The target was a bacterial chemotaxis phosphatase CheX-like domain-containing protein: MLNMDVKEIFDTSFCEVTKKLVKLELKKVCDEEGKEEDKEKADLLSKGYREAIETHGCINSVVICQFSDELFRYIIDTMNNGVTPSEEEAPLFLNEYINIACGHAISRMNNLAGQSSRLSIPSFYQEGEPLEDKWIIHSGRWLSYRTEIGRLHIFIKYSFQSEQEEVG

The starting design was a 71-residue minibinder: SSDLSNAEIVAIARAAREWLAERYGGYAAISYEEWLELARRVLAGEDFDAVMREFARKHPDDPKAVELAER

Structure prediction before any mutation:
Amino acid sequence: MLNMDVKEIFDTSFCEVTKKLVKLELKKVCDEEGKEEDKEKADLLSKGYREAIETHGCINSVVICQFSDELFRYIIDTMNNGVTPSEEEAPLFLNEYINIACGHAISRMNNLAGQSSRLSIPSFYQEGEPLEDKWIIHSGRWLSYRTEIGRLHIFIKYSFQSEQEEVG
Amino acid sequence: SSDLSNAEIVAIARAAREWLAERYGGYAAISYEEWLELARRVLAGEDFDAVMREFARKHPDDPKAVELAER
Repeated sequence: MLNMDVKEIFDTSFCEVTKKLVKLELKKVCDEEGKEEDKEKADLLSKGYREAIETHGCINSVVICQFSDELFRYIIDTMNNGVTPSEEEAPLFLNEYINIACGHAISRMNNLAGQSSRLSIPSFYQEGEPLEDKWIIHSGRWLSYRTEIGRLHIFIKYSFQSEQEEVG
Repeated sequence: SSDLSNAEIVAIARAAREWLAERYGGYAAISYEEWLELARRVLAGEDFDAVMREFARKHPDDPKAVELAER
């Protein structure tokens, strides 16, 4: 298994894409990882707008992004050239955002591993909408950010899949 | 690198995703730079199908990508 820092790759990839795609700087919130913080952050996945995506292949992962209302609206408006999308189209823009950001991260990991992974179709959850049971995962890593507009939290759970382990 | 508008990037990303979803049932992971290059090639008038088949060939360990590249 390659020595890669998956959390750092997601962090840099989300920061790069967010800056280039919607011209917004993500400032990482330096929280200590602890049981109390994990419980508090798990409650975040019941709030705001959430996007969930899976990856399968050399890296199997679940990535769940949680957006404050203000950040959600800013992202979709900015991706739509400054014009508010229709209510029907708004989720599609956020789907594109997570696809591009996660795609960037997974592509870098694929290159480091020399193997490929692909992304699922994202699942969108609006304010008040409960996550499906498959997204209720009790442990993982968190990246939290503040911006001028609002906050972003990213839950990540991952494992590597070896393609060529042999008994020799 | 030239600046593409956010709307142009999103339009091409949506078209590529729709092309892949129709034929593939999901998406290959691709870097932001690859999305930009794909966008530039399509906007410059390259054939979208040909560009997407080339993209599919970059994922040889995915059976669906290999199948698409060979059609």

The site was a mostly helical face of the target, bordered by a strand and loops. The binder's first helix lay across target L21, M79, L92, F93 and E96, with binder R17 forming a salt bridge to E96. In the loop that followed, binder Y27 paired its backbone with that of target L119, and A29 rested against target I106 and S107. From the second helix, binder Y32 and W35 covered the surface around target I100, while E33 paired with target K20. A later loop brought binder D61 and D62 to target S116 and R118.

Every structure described here, and every gain, loss or lack of change, was estimated by computation rather than measured. Each candidate was compared with the reference, meaning the best design up to that point, which at first was the starting design.

The first candidate, E33R, gave a predicted loss. In the reference, this glutamate on the binder's second helix formed a salt bridge with target K20. Arginine put a positive charge beside that lysine, plausibly turning attraction into repulsion. The candidate could not be placed reliably on the target, so its own contacts remained unknown.

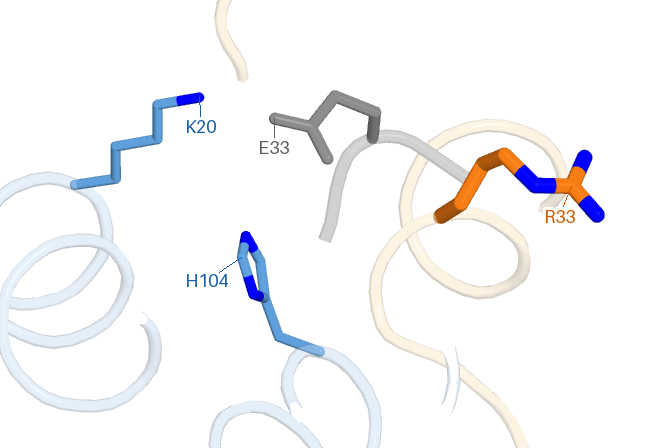
E33R near target K20 and H104, with the old side chain in gray, the new one in orange and the target's residues in blue. In every panel, a dashed line is a polar contact in that particular model; the text counts only contacts that most of the models share.

With A13Q, in the first helix, the modelled interaction got weaker. The alanine had only grazed target E96 and I100, and the glutamine version had no dependable binding geometry. Light contact need not mean spare room: an alanine may sit where two helices approach too closely for a longer side chain, and that may have been the case here.

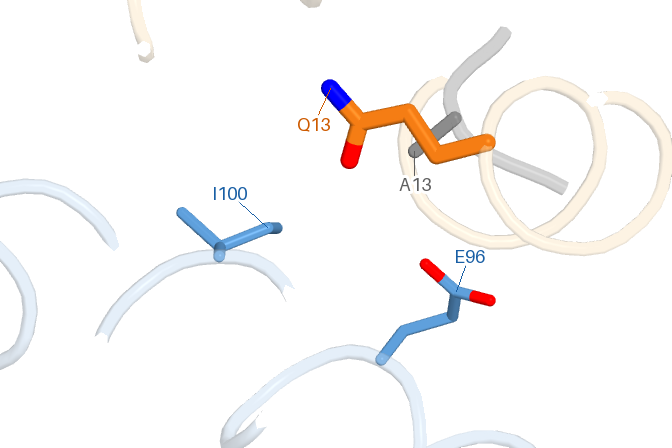
A13Q beside target E96 and I100.

V10D, about a turn earlier on the same helix, also produced a predicted loss. The valine had nestled against target M79, F93 and E96, whereas the position of the aspartate version was uncertain. A carboxylate is costly to strip of water, and this one would have faced a methionine, an aromatic ring and another acid. The chemistry suggested that this spot needed a nonpolar side chain.

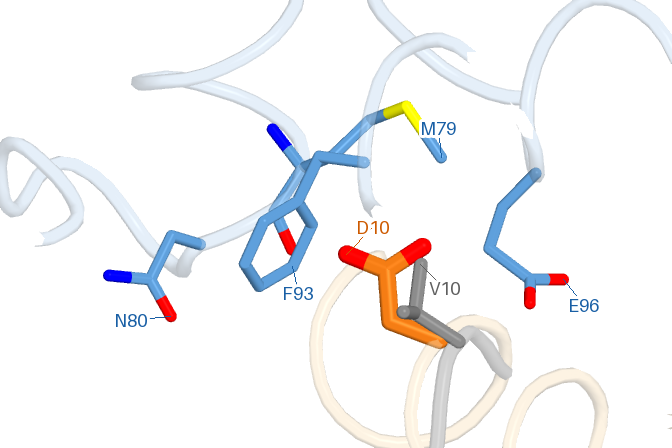
V10D, laid onto the earlier design's pose, with target M79, N80, F93 and E96.

The next candidate carried R14E and weakened the modelled interaction. Binder R14, also in the first helix, had lain against target L92, a contact that the long hydrocarbon stem of arginine can supply. No trustworthy arrangement emerged with glutamate. The shorter side chain may have covered the leucine less well, and its negative charge would have been near target E96, but the two effects could not be separated.

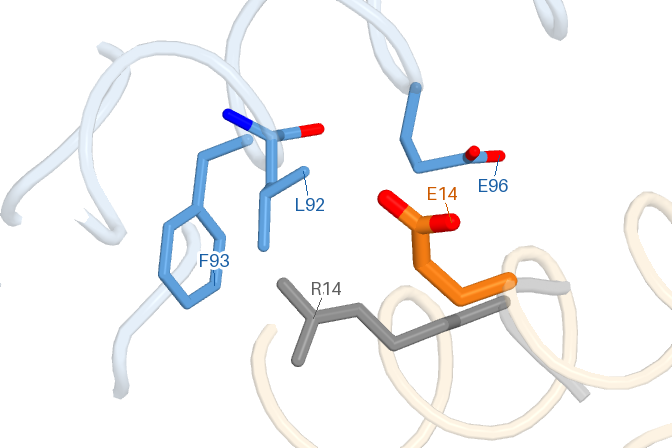
R14E with target L92, F93 and E96.

D61N brought a predicted gain. In the binder's later loop, the aspartate had leaned on target S116 and hydrogen-bonded to both its side chain and its backbone. The asparagine lay against target G114 and Q115 instead, and held S116 through a hydrogen bond from its own backbone. An amide is about the size of a carboxylate but is neutral and easier to shield from water, which may have let it settle along this uncharged target loop. D61N was carried forward into the reference.

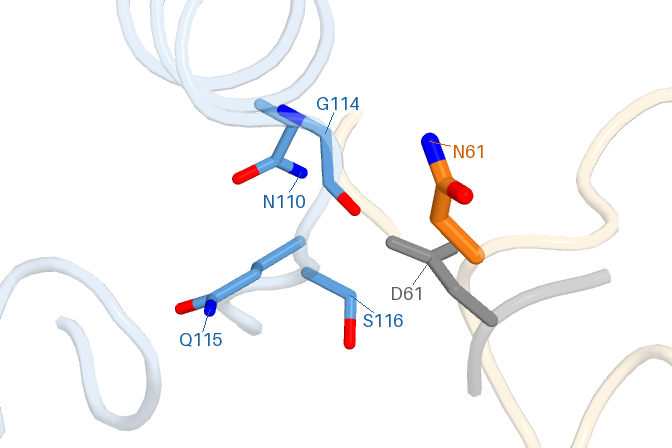
D61N, with the old binder laid onto the new pose, beside target N110, G114, Q115 and S116.

Y27M, in the loop after the first helix, resulted in a predicted loss. The tyrosine had done two jobs, pairing its backbone with target L119 and laying its side chain against N99, L119 and I121. Methionine preserved the backbone hydrogen bond but gave up the packing. Being hydrophobic was apparently insufficient here, since a slim, flexible chain did not cover the surface as the broad ring had.

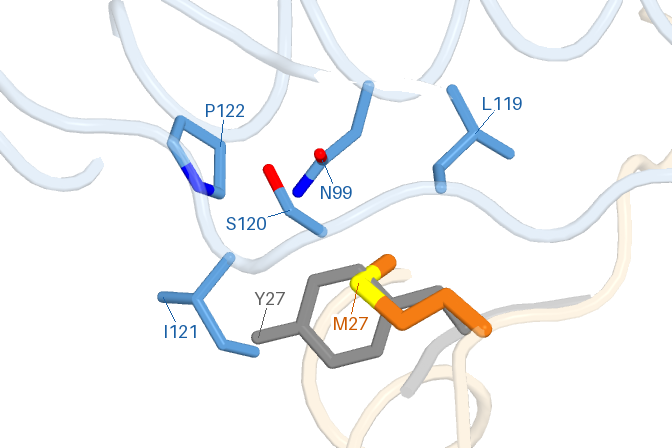
Y27M among target N99, L119, S120, I121 and P122.

At the neighbouring loop position, G26K made the modelled interaction weaker. The glycine had been in only faint contact with target R118, and the lysine version could not be positioned with any certainty. Lysine would have brought a long, positively charged side chain toward that arginine, so repulsion was a reasonable explanation, though no contact confirmed it.

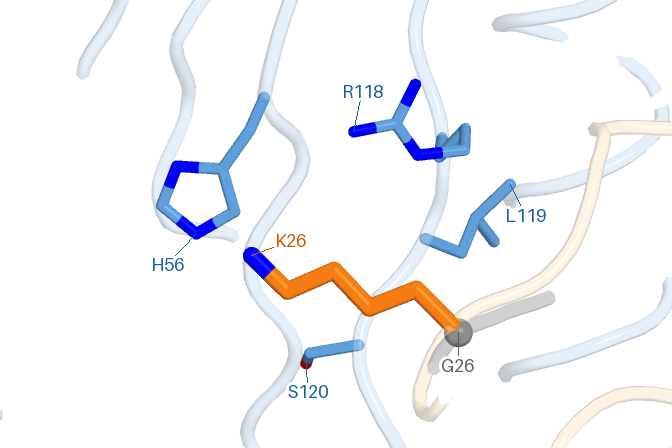
G26K near target H56, R118, L119 and S120.

A predicted loss followed A29V, further along the same loop. The alanine's methyl group had fitted against I106 and S107 on a target helix, and with valine the complex was poorly defined. Valine retained the nonpolar character but branched right next to the backbone. The likeliest reading was that the space was already full and the extra bulk held the loop away from the target.

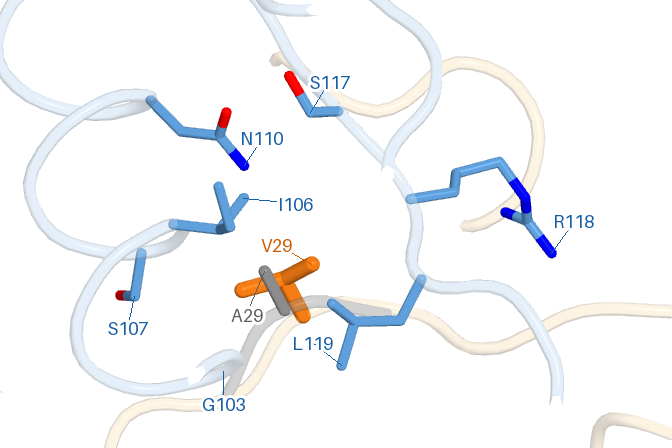
A29V with target G103, I106, S107, N110, S117, R118 and L119.

E34D left the modelled interaction essentially unchanged. This glutamate on the second helix had just brushed target S107, and the shorter aspartate made no consistent contact with the target. The charge was conserved and the lost contact was marginal, as expected of a position at the rim of the interface. The reference kept E34.

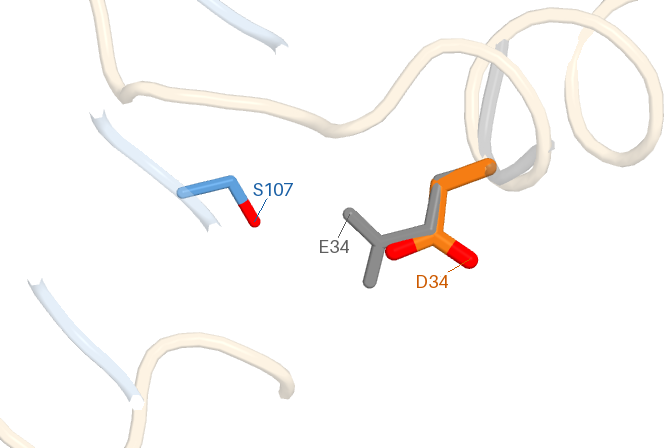
E34D beside target S107.

The candidate with S5D showed neither a clear predicted gain nor a loss. The serine, just ahead of the first helix, had scarcely reached target N81. Aspartate hydrogen-bonded to that asparagine, and the backbone of binder A7 gained a hydrogen bond to it as well. Such bonds at an exposed edge often do little more than replace bonds to water, which could explain why they made no evident difference. The edit was not retained.

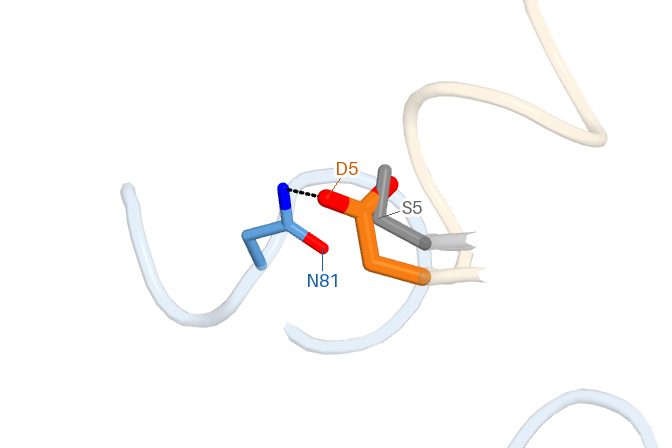
S5D next to target N81.

V10I weakened the modelled interaction. Isoleucine touched the same target residues as valine had, M79, F93 and E96, so the local contacts gave no obvious reason. Nearby, however, binder N6 lost a hydrogen bond that it made in the reference to the backbone of target T78. One additional carbon may have been enough to nudge the start of the helix out of position.

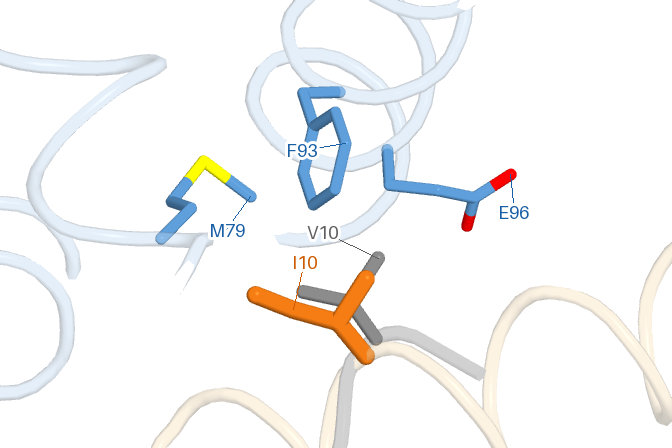
V10I against target M79, F93 and E96.

For A29E the predicted loss was large. The close fit of alanine against target I106 and S107 gave way to a complex with no reliable geometry. Glutamate was both longer and charged, so it probably added the cost of burying a carboxylate to the crowding suspected with valine. Taken together, the edits at this position pointed to a tight space suited to a very small, uncharged side chain.

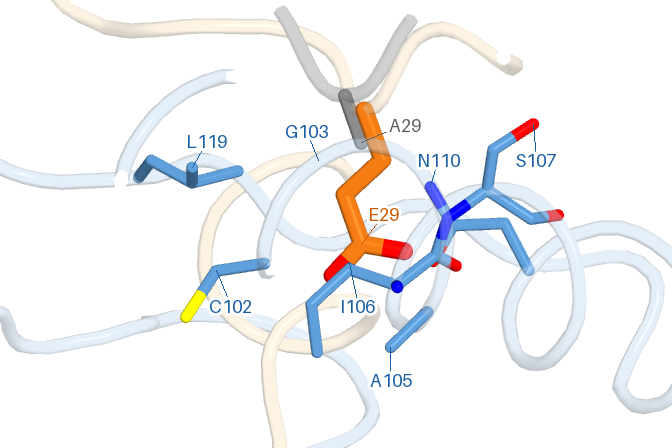
A29E, laid onto the earlier design's pose, with target C102, G103, A105, I106, S107, N110 and L119.

With N6S, at the start of the first helix, the modelled interaction got stronger. The asparagine had hydrogen-bonded to the backbones of target L21 and T78 and rested on M79. Serine kept the bond to T78 and sat against L21, and binder I9 now reached L21 too. The smaller side chain seemed to let the helix settle closer to that leucine while still offering a polar group to the target backbone. N6S joined D61N in the reference.

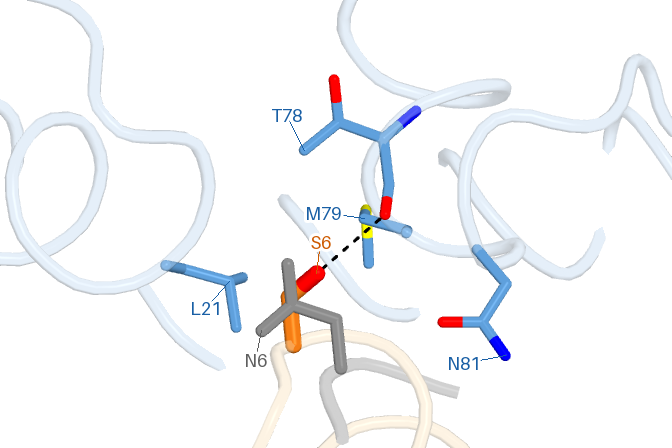
N6S with target L21, T78, M79 and N81.

S6L, at the same position, caused a large predicted loss. Leucine made contact with target L21, T78 and M79, but it could not replace the serine's hydrogen bond to the T78 backbone, and binder I9 came away from L21. Touching more of the target was therefore no guarantee of a better fit. The bulky side chain probably propped the helix away while covering a backbone group that needed a polar partner.

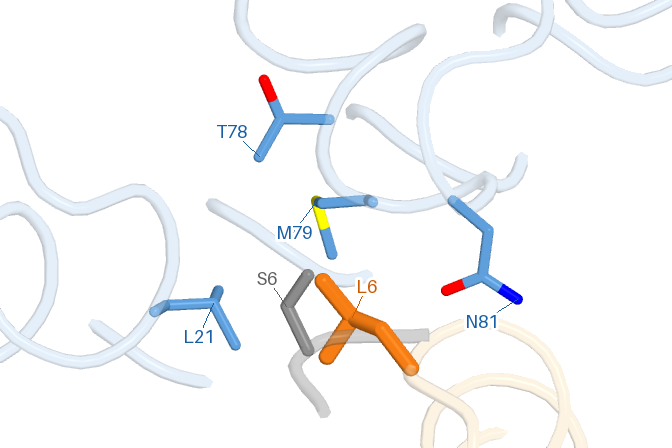
S6L among target L21, T78, M79 and N81.

G25A, where the first helix gave way to the loop, came out as a predicted loss. The glycine had only skimmed target R118, and alanine had no persistent contact with the target, a difference too small to explain the result. Glycines at helix ends often adopt backbone angles that other residues find strained, so the methyl group may have disturbed the loop leading to binder Y27.

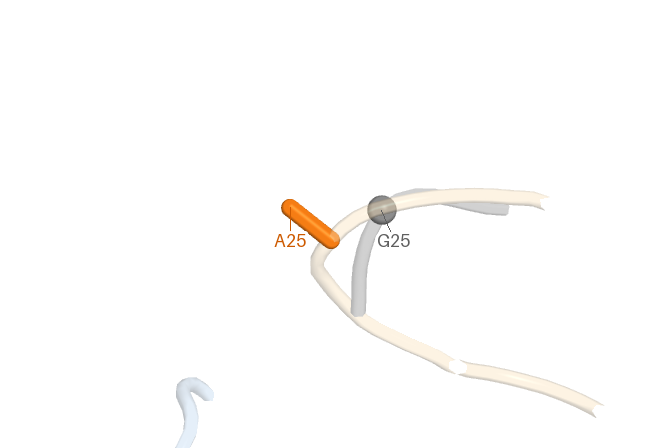
G25A, with no target residue close enough to be drawn.

V10I was then tried on the reference containing S6, and the modelled interaction became much weaker. Isoleucine kept valine's contacts with target M79, F93 and E96 and reached L21 as well. At the same time, binder I9 and Y32 both lost their packing on L21, and the hydrogen bond from binder S6 moved from the backbone of T78 to that of L21. The larger side chain appeared to compete with its neighbours for room. The predicted penalty was greater than it had been alongside N6, a reminder that an edit's cost can depend on the surrounding sequence.

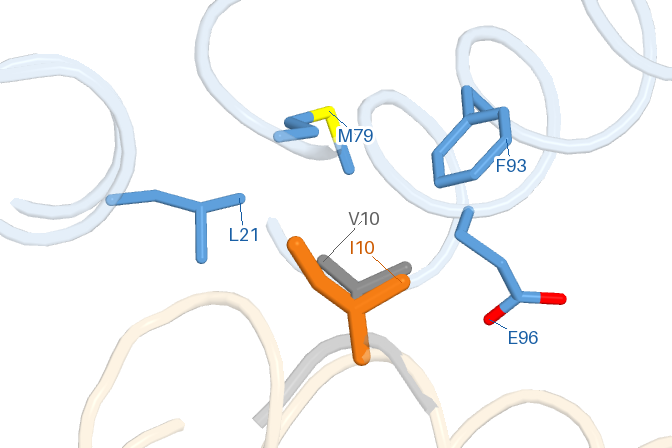
V10I with target L21, M79, F93 and E96.

G26D yielded a predicted gain. Where the loop glycine had hardly met target R118, aspartate formed a salt bridge with it, hydrogen-bonded to target H56 and lay against both. There were shifts in the first helix too: binder S6 exchanged its bond to the T78 backbone for one to L21, I9 left L21, and V10 left E96. The new polar contacts presumably outweighed any cost of those shifts. Given the earlier result with lysine, the position seemed able to accept a side chain if it complemented the target's positive charge. G26D was kept.

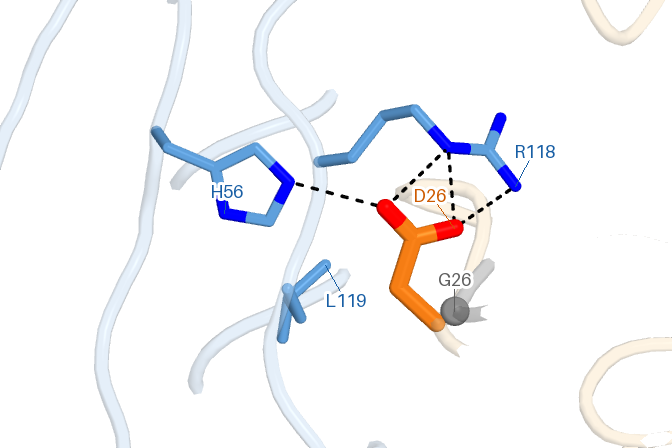
G26D with target H56, R118 and L119.

The best design overall combined N6S, G26D and D61N: SSDLSSAEIVAIARAAREWLAERYGDYAAISYEEWLELARRVLAGEDFDAVMREFARKHPNDPKAVELAER

Its modelled interaction was far stronger than that of the starting design, and its interface was predicted with confidence. Target R118 had become a hub, forming salt bridges with binder D26 and D62 and packing against Y24 and K64. Some like charges remained close together, with binder K64 near R118 and binder E33 near target E16.

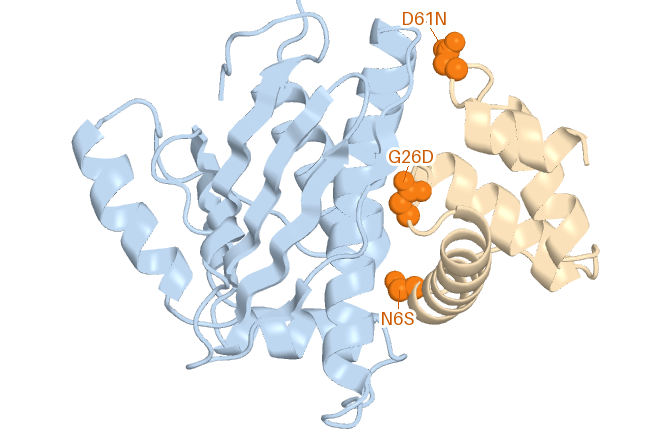
The whole final complex, with the target in pale blue, the binder in pale orange and the side chains that differ from the start as orange spheres.

The predictions favored a binder that fitted this target closely and matched its charges. Along the first helix, that meant a small polar residue at position 6 for the target backbone near L21 and T78, valine at 10 against M79 and F93, alanine at 13, and arginine at 14 by L92 and E96. In the following loop, they favored glycine at 25, aspartate at 26 facing target H56 and R118, tyrosine at 27 against N99 and I121, and alanine at 29 against I106 and S107. Glutamate suited position 33 opposite target K20, and neutral asparagine suited 61 beside G114 to S116. Binder R17, Y32, W35 and D62 also carried the modelled interface but were never varied, while positions 5 and 34 tolerated aspartate without predicted benefit. The changes to avoid were extra bulk at 6, 10, 13, 25 and 29, loss of the ring at 27, acids at 10, 14 and 29, and positive charges facing target K20 or R118.